# Reshaping an antibody Fv against a Burkholderiales copper-binding protein

The antibody covered a patch of strands and loops on its target, a copper-binding protein from Burkholderiales. Methionines and prolines formed the nonpolar middle of this surface, with a tyrosine and charged side chains around it. Every structure and binding outcome here came from a predictive model, and none from an experiment.

Target: MPTAAAAAAATEPARNSLPWAEAEVRRVDAAAGKISLKHGDIKNLDMPPMTMVFQLRDKALLGNLKAGDRVRFTADKVNGSYTVVDIQPLP

Starting Fv: VH: EVQLVESGGGLVQPGGSLRLSCAASGFDFDYDDYHWVRQAPGKGLEWVAGIWPDFDRTYYADSVKGRFTISADTSKNTAYLQMNSLRAEDTAVYYCAREGPDPGQKFAYWGQGTLVTVSS VL: DIQMTQSPSSLSASVGDRVTITCRASQFVDSIFLAWYQQKPGKAPKLLIYGASTLQSGVPSRFSGSGSGTDFTLTISSLQPEDFATYYCQQFHSLPLTFGQGTKVEIK

In silico complex, binder last:
Amino acid sequence: MPTAAAAAAATEPARNSLPWAEAEVRRVDAAAGKISLKHGDIKNLDMPPMTMVFQLRDKALLGNLKAGDRVRFTADKVNGSYTVVDIQPLP
Amino acid sequence: EVQLVESGGGLVQPGGSLRLSCAASGFDFDYDDYHWVRQAPGKGLEWVAGIWPDFDRTYYADSVKGRFTISADTSKNTAYLQMNSLRAEDTAVYYCAREGPDPGQKFAYWGQGTLVTVSS
Amino acid sequence: DIQMTQSPSSLSASVGDRVTITCRASQFVDSIFLAWYQQKPGKAPKLLIYGASTLQSGVPSRFSGSGSGTDFTLTISSLQPEDFATYYCQQFHSLPLTFGQGTKVEIK
């Protein structure tokens, strides 16, 4: 039988298929679960670079991110909101 | 004082070339985007091209793709629009524009424009 | 491409009138990607409203914006002499960035 982690990986792979975009973190609102990003193009949303506020899919994605950090992220429109699906610091 | 100043417009024959400049001053420079928006005589506004030097990304309207090249020299706070293979329909006032600091302020800053006339 | 269609294309009004200008998108436009501009003859456009309803700094409170989806409205509650201009809506929800064809507000 697959483990819980293997079952989660088998149910919806859409997150891993989203193209990465780059950004600089402009502001973090941890209480509201929002992040403001100065981002490059987001291919799956047909977005050119801009500064925009995103909802985080999971507040845990914030980790130790703070204003000024360079990141890569994936985003999609989830339940009518522009949502960060995955985000990580750039090396 | 924040300012955008366009230059380089003029009269040119069809098939000719022209290079526009947009000099920026007074900006805090957290935002380094430049856009060109044009307006044909008596007509509305048309976005032409955009550049974000921090992301090494450029974007063009289909009407100018392959003929126009946007570039920037961040050390001079200046953007350029190289216009090749000019056509009569490219006749317009060309504005330089930049985003504002708040999300959604797509073009908070505008220059006064430079006229390009393409005529036989 | 998202086409933006303004109505009316022009109007004549008197000082003190309430003016309403509509902008219809050919596809859904999220309100955060909708802006309004004012342009006077011989001048560059000036940002009035962004996010469909947020007034840009320095814009008088007689201007307001509303709407969502495909239908957006700019309202001037009491027209002033300095408001005679052409007004444009703009979307930046998707490329190419597009403007409405403009609405000219003229003195009656």

HC and LC mark the antibody's heavy and light chains, each numbered sequentially, and residues without either label belong to the target. Initially, HC Trp52, HC Phe55 and HC Tyr59 gathered around target Pro49, while LC Phe33 lay against Met47, Met50, Met52 and Tyr82. Salt bridges joined HC Asp30 to Arg26, HC Asp54 to Lys38, HC Arg57 to Asp41 and LC Asp30 to Lys77.

1. HC D102E + LC I32P was predicted to strengthen binding and became the running best. In CDR-H3, the longer glutamate just reached target Arg27, where aspartate had held no steady contact. The CDR-L1 proline gave up isoleucine's packing on Met52 and Tyr82. Bringing an acid toward arginine may have helped, but neither replacement was tested alone.

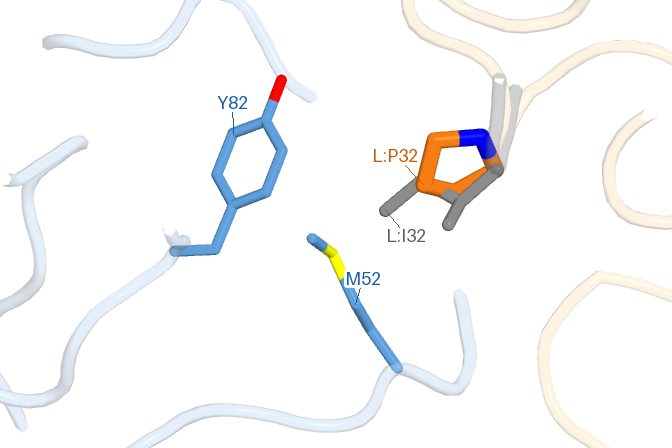
LC I32P is shown near target Met52 and Tyr82, with the old side chain gray, the new one orange and target residues blue. In every panel, a dashed line is a polar contact in that particular model; the text counts only contacts that most of the models share.

2. HC F29Y left predicted affinity essentially unchanged and was not kept. Neither ring at this CDR-H1 position made steady contact with the target, so the added hydroxyl had no evident partner there.

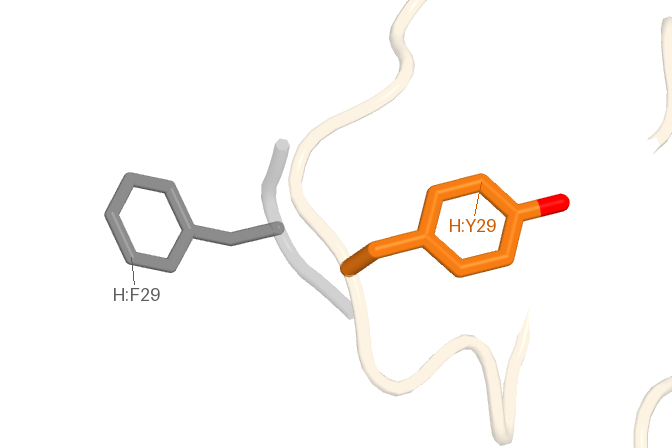
HC F29Y is shown with the old binder laid onto the new pose and no target residue near enough to draw.

3. With HC E99L + LC F33M, the modelled interaction got much weaker. The CDR-L1 methionine retained Met52 and Tyr82 but lost Met47 and Met50, and the pose shifted. Leucine in CDR-H3, like glutamate before it, only grazed the target. A flexible chain may cover the methionine patch less well than a broad ring, though the lost charge could also have mattered.

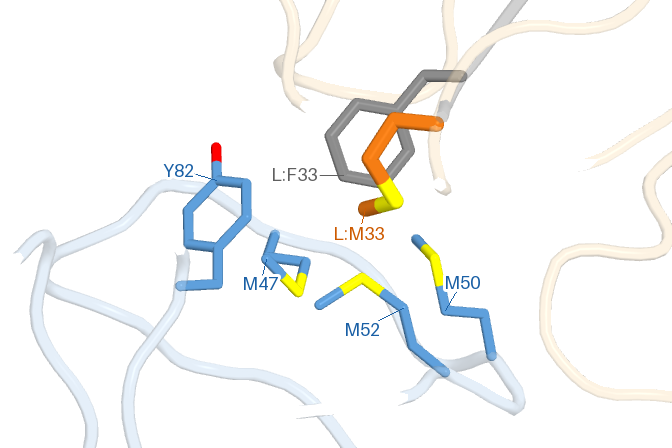
LC F33M is shown with target Met47, Met50, Met52 and Tyr82.

4. HC D54N + HC Y59L + HC P103F + LC D30A decreased predicted affinity sharply. Removing both aspartates erased the salt bridges to Lys38 and Lys77, a plausible cost. HC Leu59 packed on Pro48 but could not supply tyrosine's hydrogen bond to Asp41, while HC Phe103 covered the same residues as the proline had.

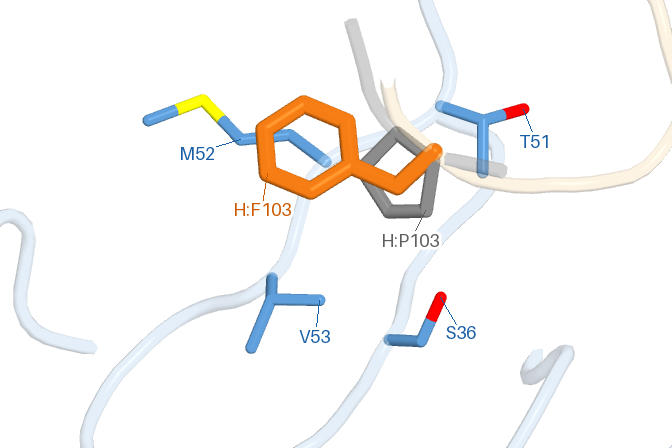
HC P103F is shown with target Ser36, Thr51, Met52 and Val53.

5. HC D54E + HC F55I was inferior to the running best by the score. In CDR-H2, glutamate lost the Lys38 salt bridge yet stayed near the like charge of Glu24. Isoleucine only brushed the surface, whereas phenylalanine had rested on Glu22, Lys38, His39, Gly40 and Pro49. Conserving charge and nonpolar character did not conserve the contacts.

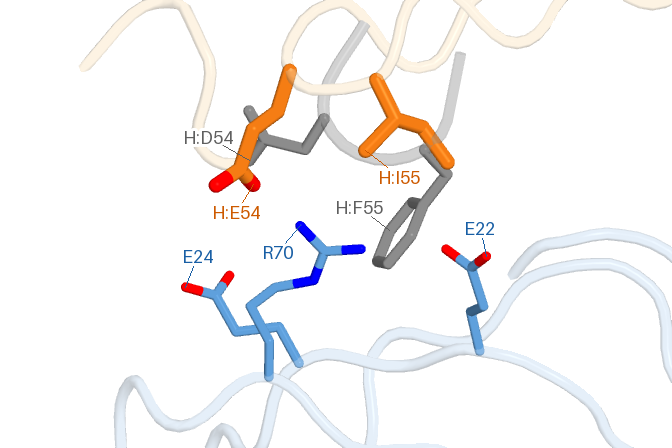
HC D54E + HC F55I is shown with target Glu22, Glu24 and Arg70, the old binder laid onto the new pose.

6. HC P53V + LC D30N was predicted to weaken binding greatly. The complex could not be placed reliably, leaving its new contacts unknown. LC Asp30 had engaged Lys77 and Tyr82, and asparagine lacks the charge for a salt bridge. HC Pro53 had no steady target contact but may have shaped CDR-H2.

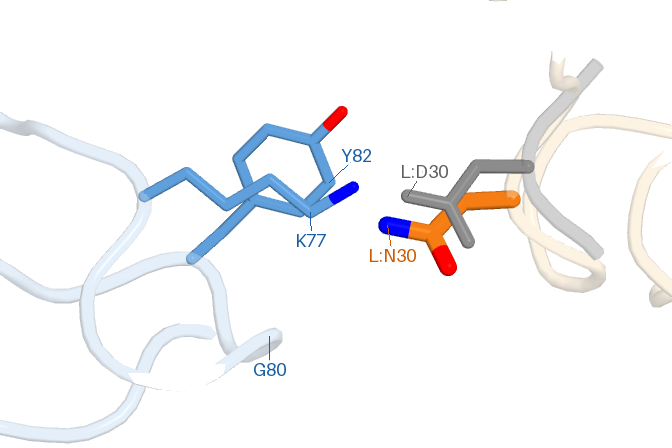
LC D30N is shown with target Lys77, Gly80 and Tyr82.

7. After HC E99W, predicted affinity decreased. Tryptophan packed on Pro49 and Met50, which glutamate had only skimmed, and HC Gly104 gained a backbone hydrogen bond to Thr51, although HC Arg57 stopped packing on Asp41. These contacts do not readily explain the decline. Perhaps the glutamate supported CDR-H3 in a way that a nonpolar residue could not.

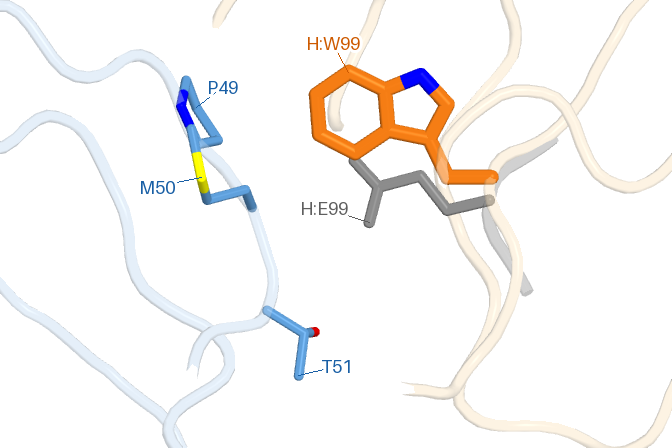
HC E99W is shown with target Pro49, Met50 and Thr51.

8. The variant HC D54Q + HC R57N + HC P103F + LC D30W was far inferior by the score. No dependable pose emerged. The replacements removed the charged partners of Lys38, Asp41 and Lys77 and put a large ring where proline had fitted against Thr51, Met52 and Val53. Any of these could have contributed.

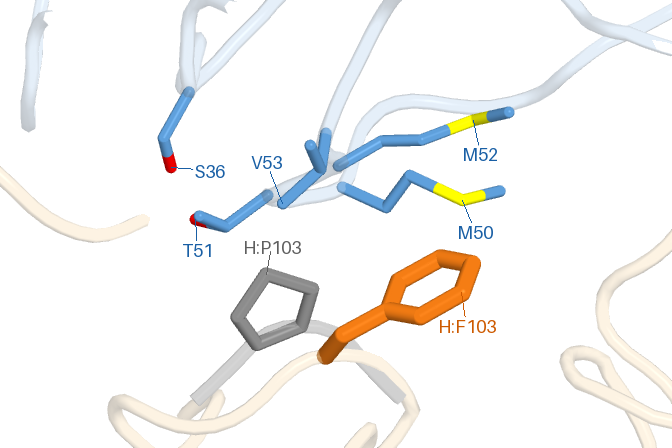
HC P103F is shown with target Ser36 and Met50 through Val53.

9. HC E102Y + HC G104F + LC D30L + LC L95W made the modelled interaction much weaker, with the binding geometry left uncertain. The acid facing Lys77 was gone again. Bulky rings also replaced a glycine beside Thr51 and a leucine on Pro48, so crowding was another possible cause.

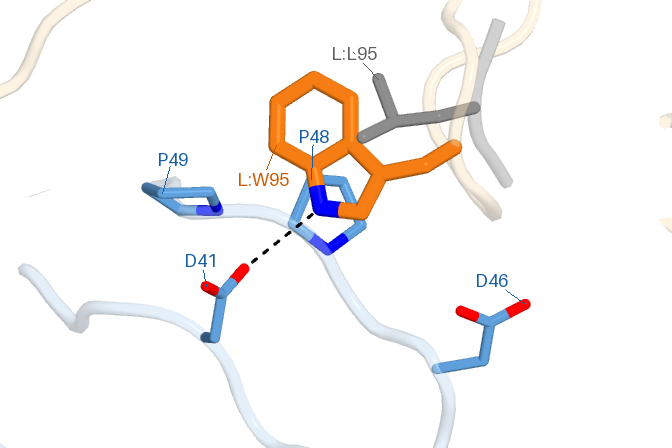
LC L95W is shown with target Asp41, Asp46, Pro48 and Pro49.

10. HC R57T increased predicted affinity and joined the replacements from variant 1 in the running best. The CDR-H2 arginine had formed a salt bridge with Asp41 but also sat near positive Lys43. Threonine kept the packing on Pro49, and HC Tyr59 now settled against Asp41. Relief of repulsion and a closer neighboring fit may have outweighed the lost bridge.

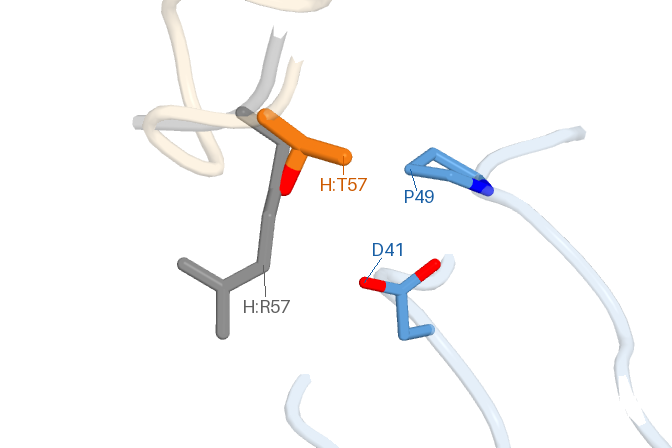
HC R57T is shown with target Asp41 and Pro49.

11. HC F55P + LC L95F was predicted to weaken binding substantially. The CDR-H2 ring had spanned Lys38, His39, Gly40 and Pro49, whereas proline packed only on Glu22, and HC Trp52 lost its hydrogen bond to the Pro49 backbone. Proline may have distorted the loop. LC Phe95 reached both Pro48 and Pro49, but its own effect could not be separated.

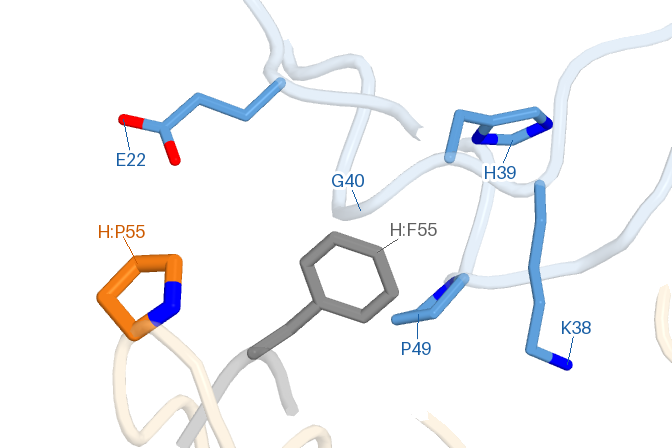
HC F55P is shown with target Glu22, Lys38, His39, Gly40 and Pro49.

12. With HC D30E + HC W52M, predicted affinity decreased steeply. The longer CDR-H1 acid traded its Arg26 salt bridge for a backbone hydrogen bond and remained near Glu24. Methionine still packed on Pro49 but lacked the ring NH that tryptophan had offered to that residue's backbone. Either polar loss could have been costly.

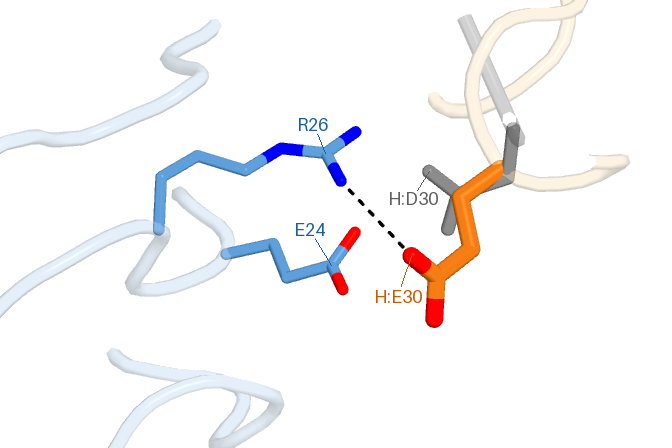
HC D30E is shown with target Glu24 and Arg26.

13. Under HC Y59D + HC E102F, the modelled interaction got weaker. Neither new residue held a steady contact. Tyrosine's packing and hydrogen bond with Asp41 disappeared, as did the salt bridge that HC Glu102 made to Arg27 in the running best. An acid is probably a poor match for Asp41, and phenylalanine cannot balance arginine's charge.

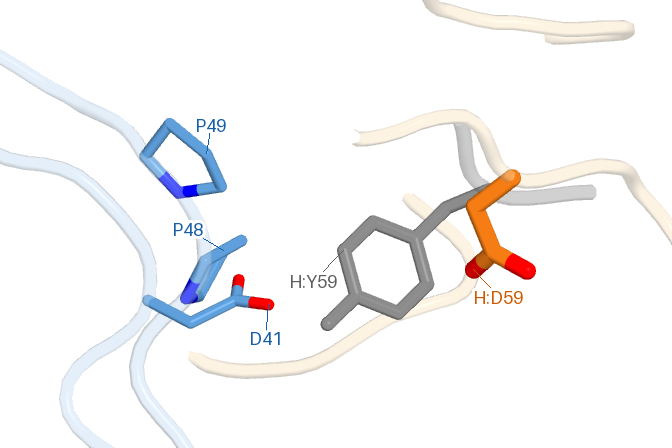
HC Y59D is shown with target Asp41, Pro48 and Pro49.

14. HC Y31K + HC Y59F + HC K106L + LC F33T proved far inferior by the score. Small LC Thr33 left the methionine patch nearly untouched, and HC Phe59, lacking a hydroxyl, lost Asp41. HC Lys31 kept a hydrogen bond to Thr51 without tyrosine's packing, while HC Leu106 lost lysine's faint contacts. Several losses probably added up.

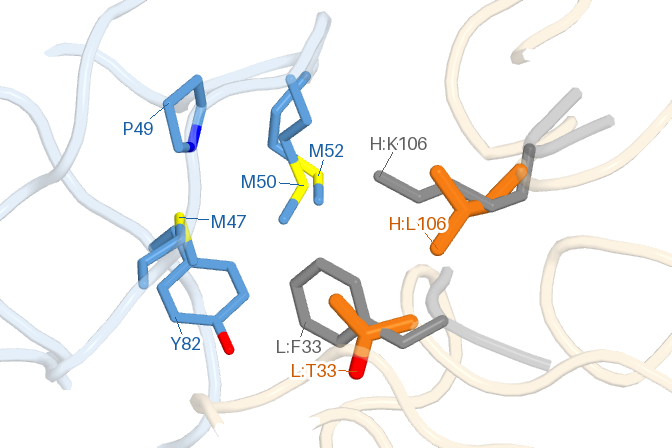
LC F33T + HC K106L is shown with target Met47, Pro49, Met50, Met52 and Tyr82.

15. HC P101E + LC L97F was predicted to strengthen binding, and both replacements were carried forward. Neither original residue had steadily touched the target. The larger CDR-L3 phenylalanine now reached Pro48, while the CDR-H3 glutamate lightly met Arg26 and Thr51. Aromatic rings pack well against proline, which suggests an explanation without establishing which replacement helped.

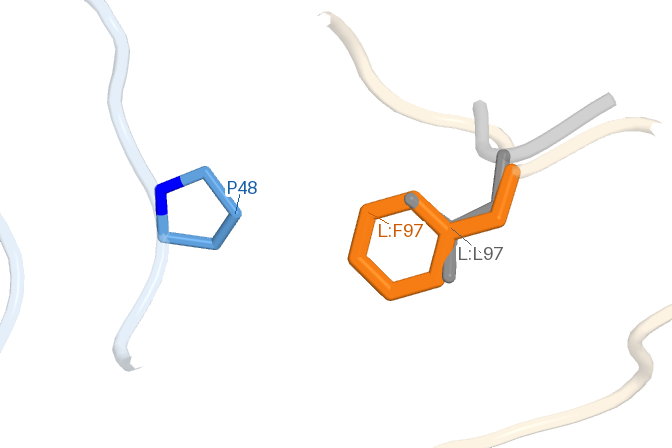
LC L97F is shown with target Pro48.

16. HC F29Y + LC L95I was about level by the score, so the running best stood. Isoleucine packed on Pro48 as leucine had, and HC Tyr29 gave up only a marginal contact with Arg26. The CDR-L3 site seemed to accept either branched side chain.

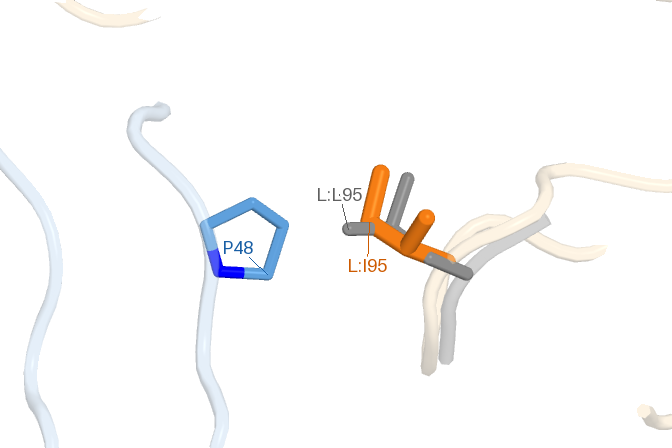
LC L95I is shown with target Pro48.

17. HC E99I + HC E101Q caused a large decrease in predicted affinity. Both CDR-H3 acids had touched the target only lightly. Glutamine kept those contacts and isoleucine did not. Elsewhere, HC Glu102 lost its Arg27 salt bridge and HC Tyr59 left Pro48, suggesting an indirect effect through loop shape or charge.

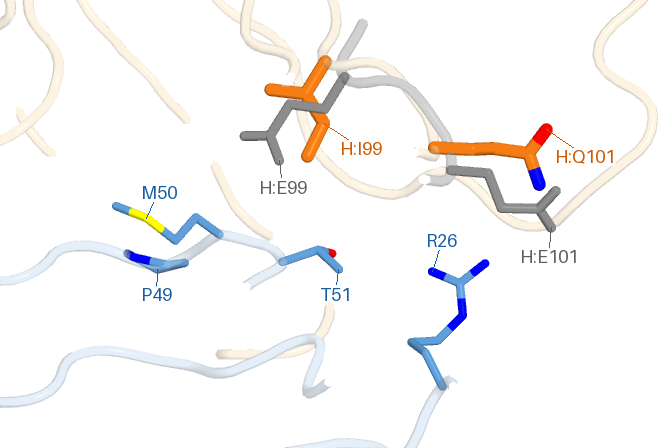
HC E99I + HC E101Q is shown with target Arg26, Pro49, Met50 and Thr51.

18. With HC F29Y + HC T58I + LC H93R + LC L95I, the modelled interaction got stronger, giving a new running best. In CDR-L3, histidine had scarcely reached Tyr82. Arginine hydrogen-bonded to it and to the backbones of Leu45 and Asp46, and packed on Met47. HC Lys106 also gained a hydrogen bond to the Pro49 backbone. Since HC F29Y + LC L95I had been neutral and HC Ile58 made no steady contact, arginine's reach and multiple donors were the likeliest cause, though it was never tested alone.

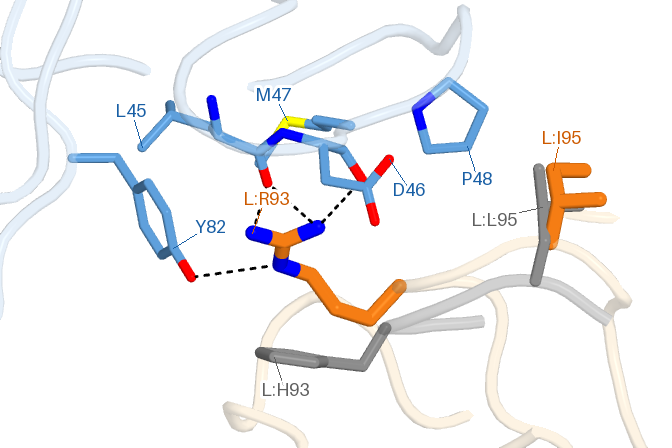
LC H93R + LC L95I is shown with target Leu45, Asp46, Met47, Pro48 and Tyr82.

Variant 18 was the best overall, with predicted affinity far above that of the start. It carried HC F29Y + HC R57T + HC T58I + HC P101E + HC D102E and LC I32P + LC H93R + LC L95I + LC L97F.

Final Fv: VH: EVQLVESGGGLVQPGGSLRLSCAASGFDYDYDDYHWVRQAPGKGLEWVAGIWPDFDTIYYADSVKGRFTISADTSKNTAYLQMNSLRAEDTAVYYCAREGEEPGQKFAYWGQGTLVTVSS VL: DIQMTQSPSSLSASVGDRVTITCRASQFVDSPFLAWYQQKPGKAPKLLIYGASTLQSGVPSRFSGSGSGTDFTLTISSLQPEDFATYYCQQFRSIPFTFGQGTKVEIK

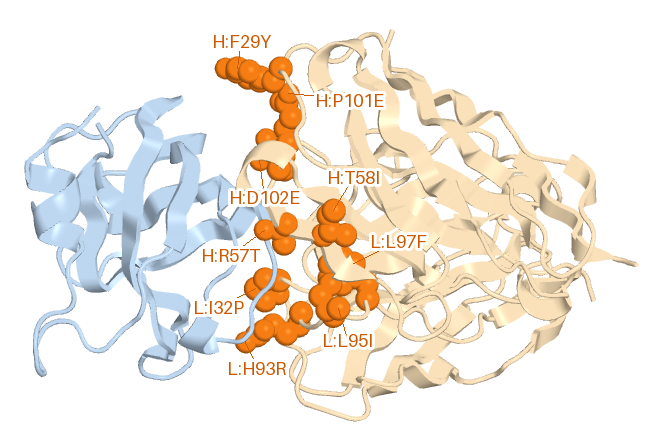
The final complex is shown with the target pale blue, the binder pale orange and side chains that differ from the start as orange spheres.

For this target, the predictions favored nonpolar cover of the central patch: aromatic LC Phe33 and LC Phe92 on the methionines, branched LC Ile95 and aromatic LC Phe97 on Pro48, HC Trp52 on Pro49, and compact HC Pro103 along Thr51 to Val53. Beside it, they favored the ring of HC Phe55 over Lys38 to Gly40. Around the edge, they favored acids at HC 54, HC 102 and LC 30, facing Lys38, Arg27 and Lys77, along with a tyrosine at HC 59 for Asp41 and a long hydrogen-bond donor at LC 93. At HC 57, small neutral threonine was preferred to an arginine that approached Lys43.

The predictions disfavored removing those acids, replacing the contacting aromatic rings with smaller side chains, and putting nonpolar residues at HC 99. Most of that evidence came from combined replacements, so it supports the overall pattern more firmly than any one position.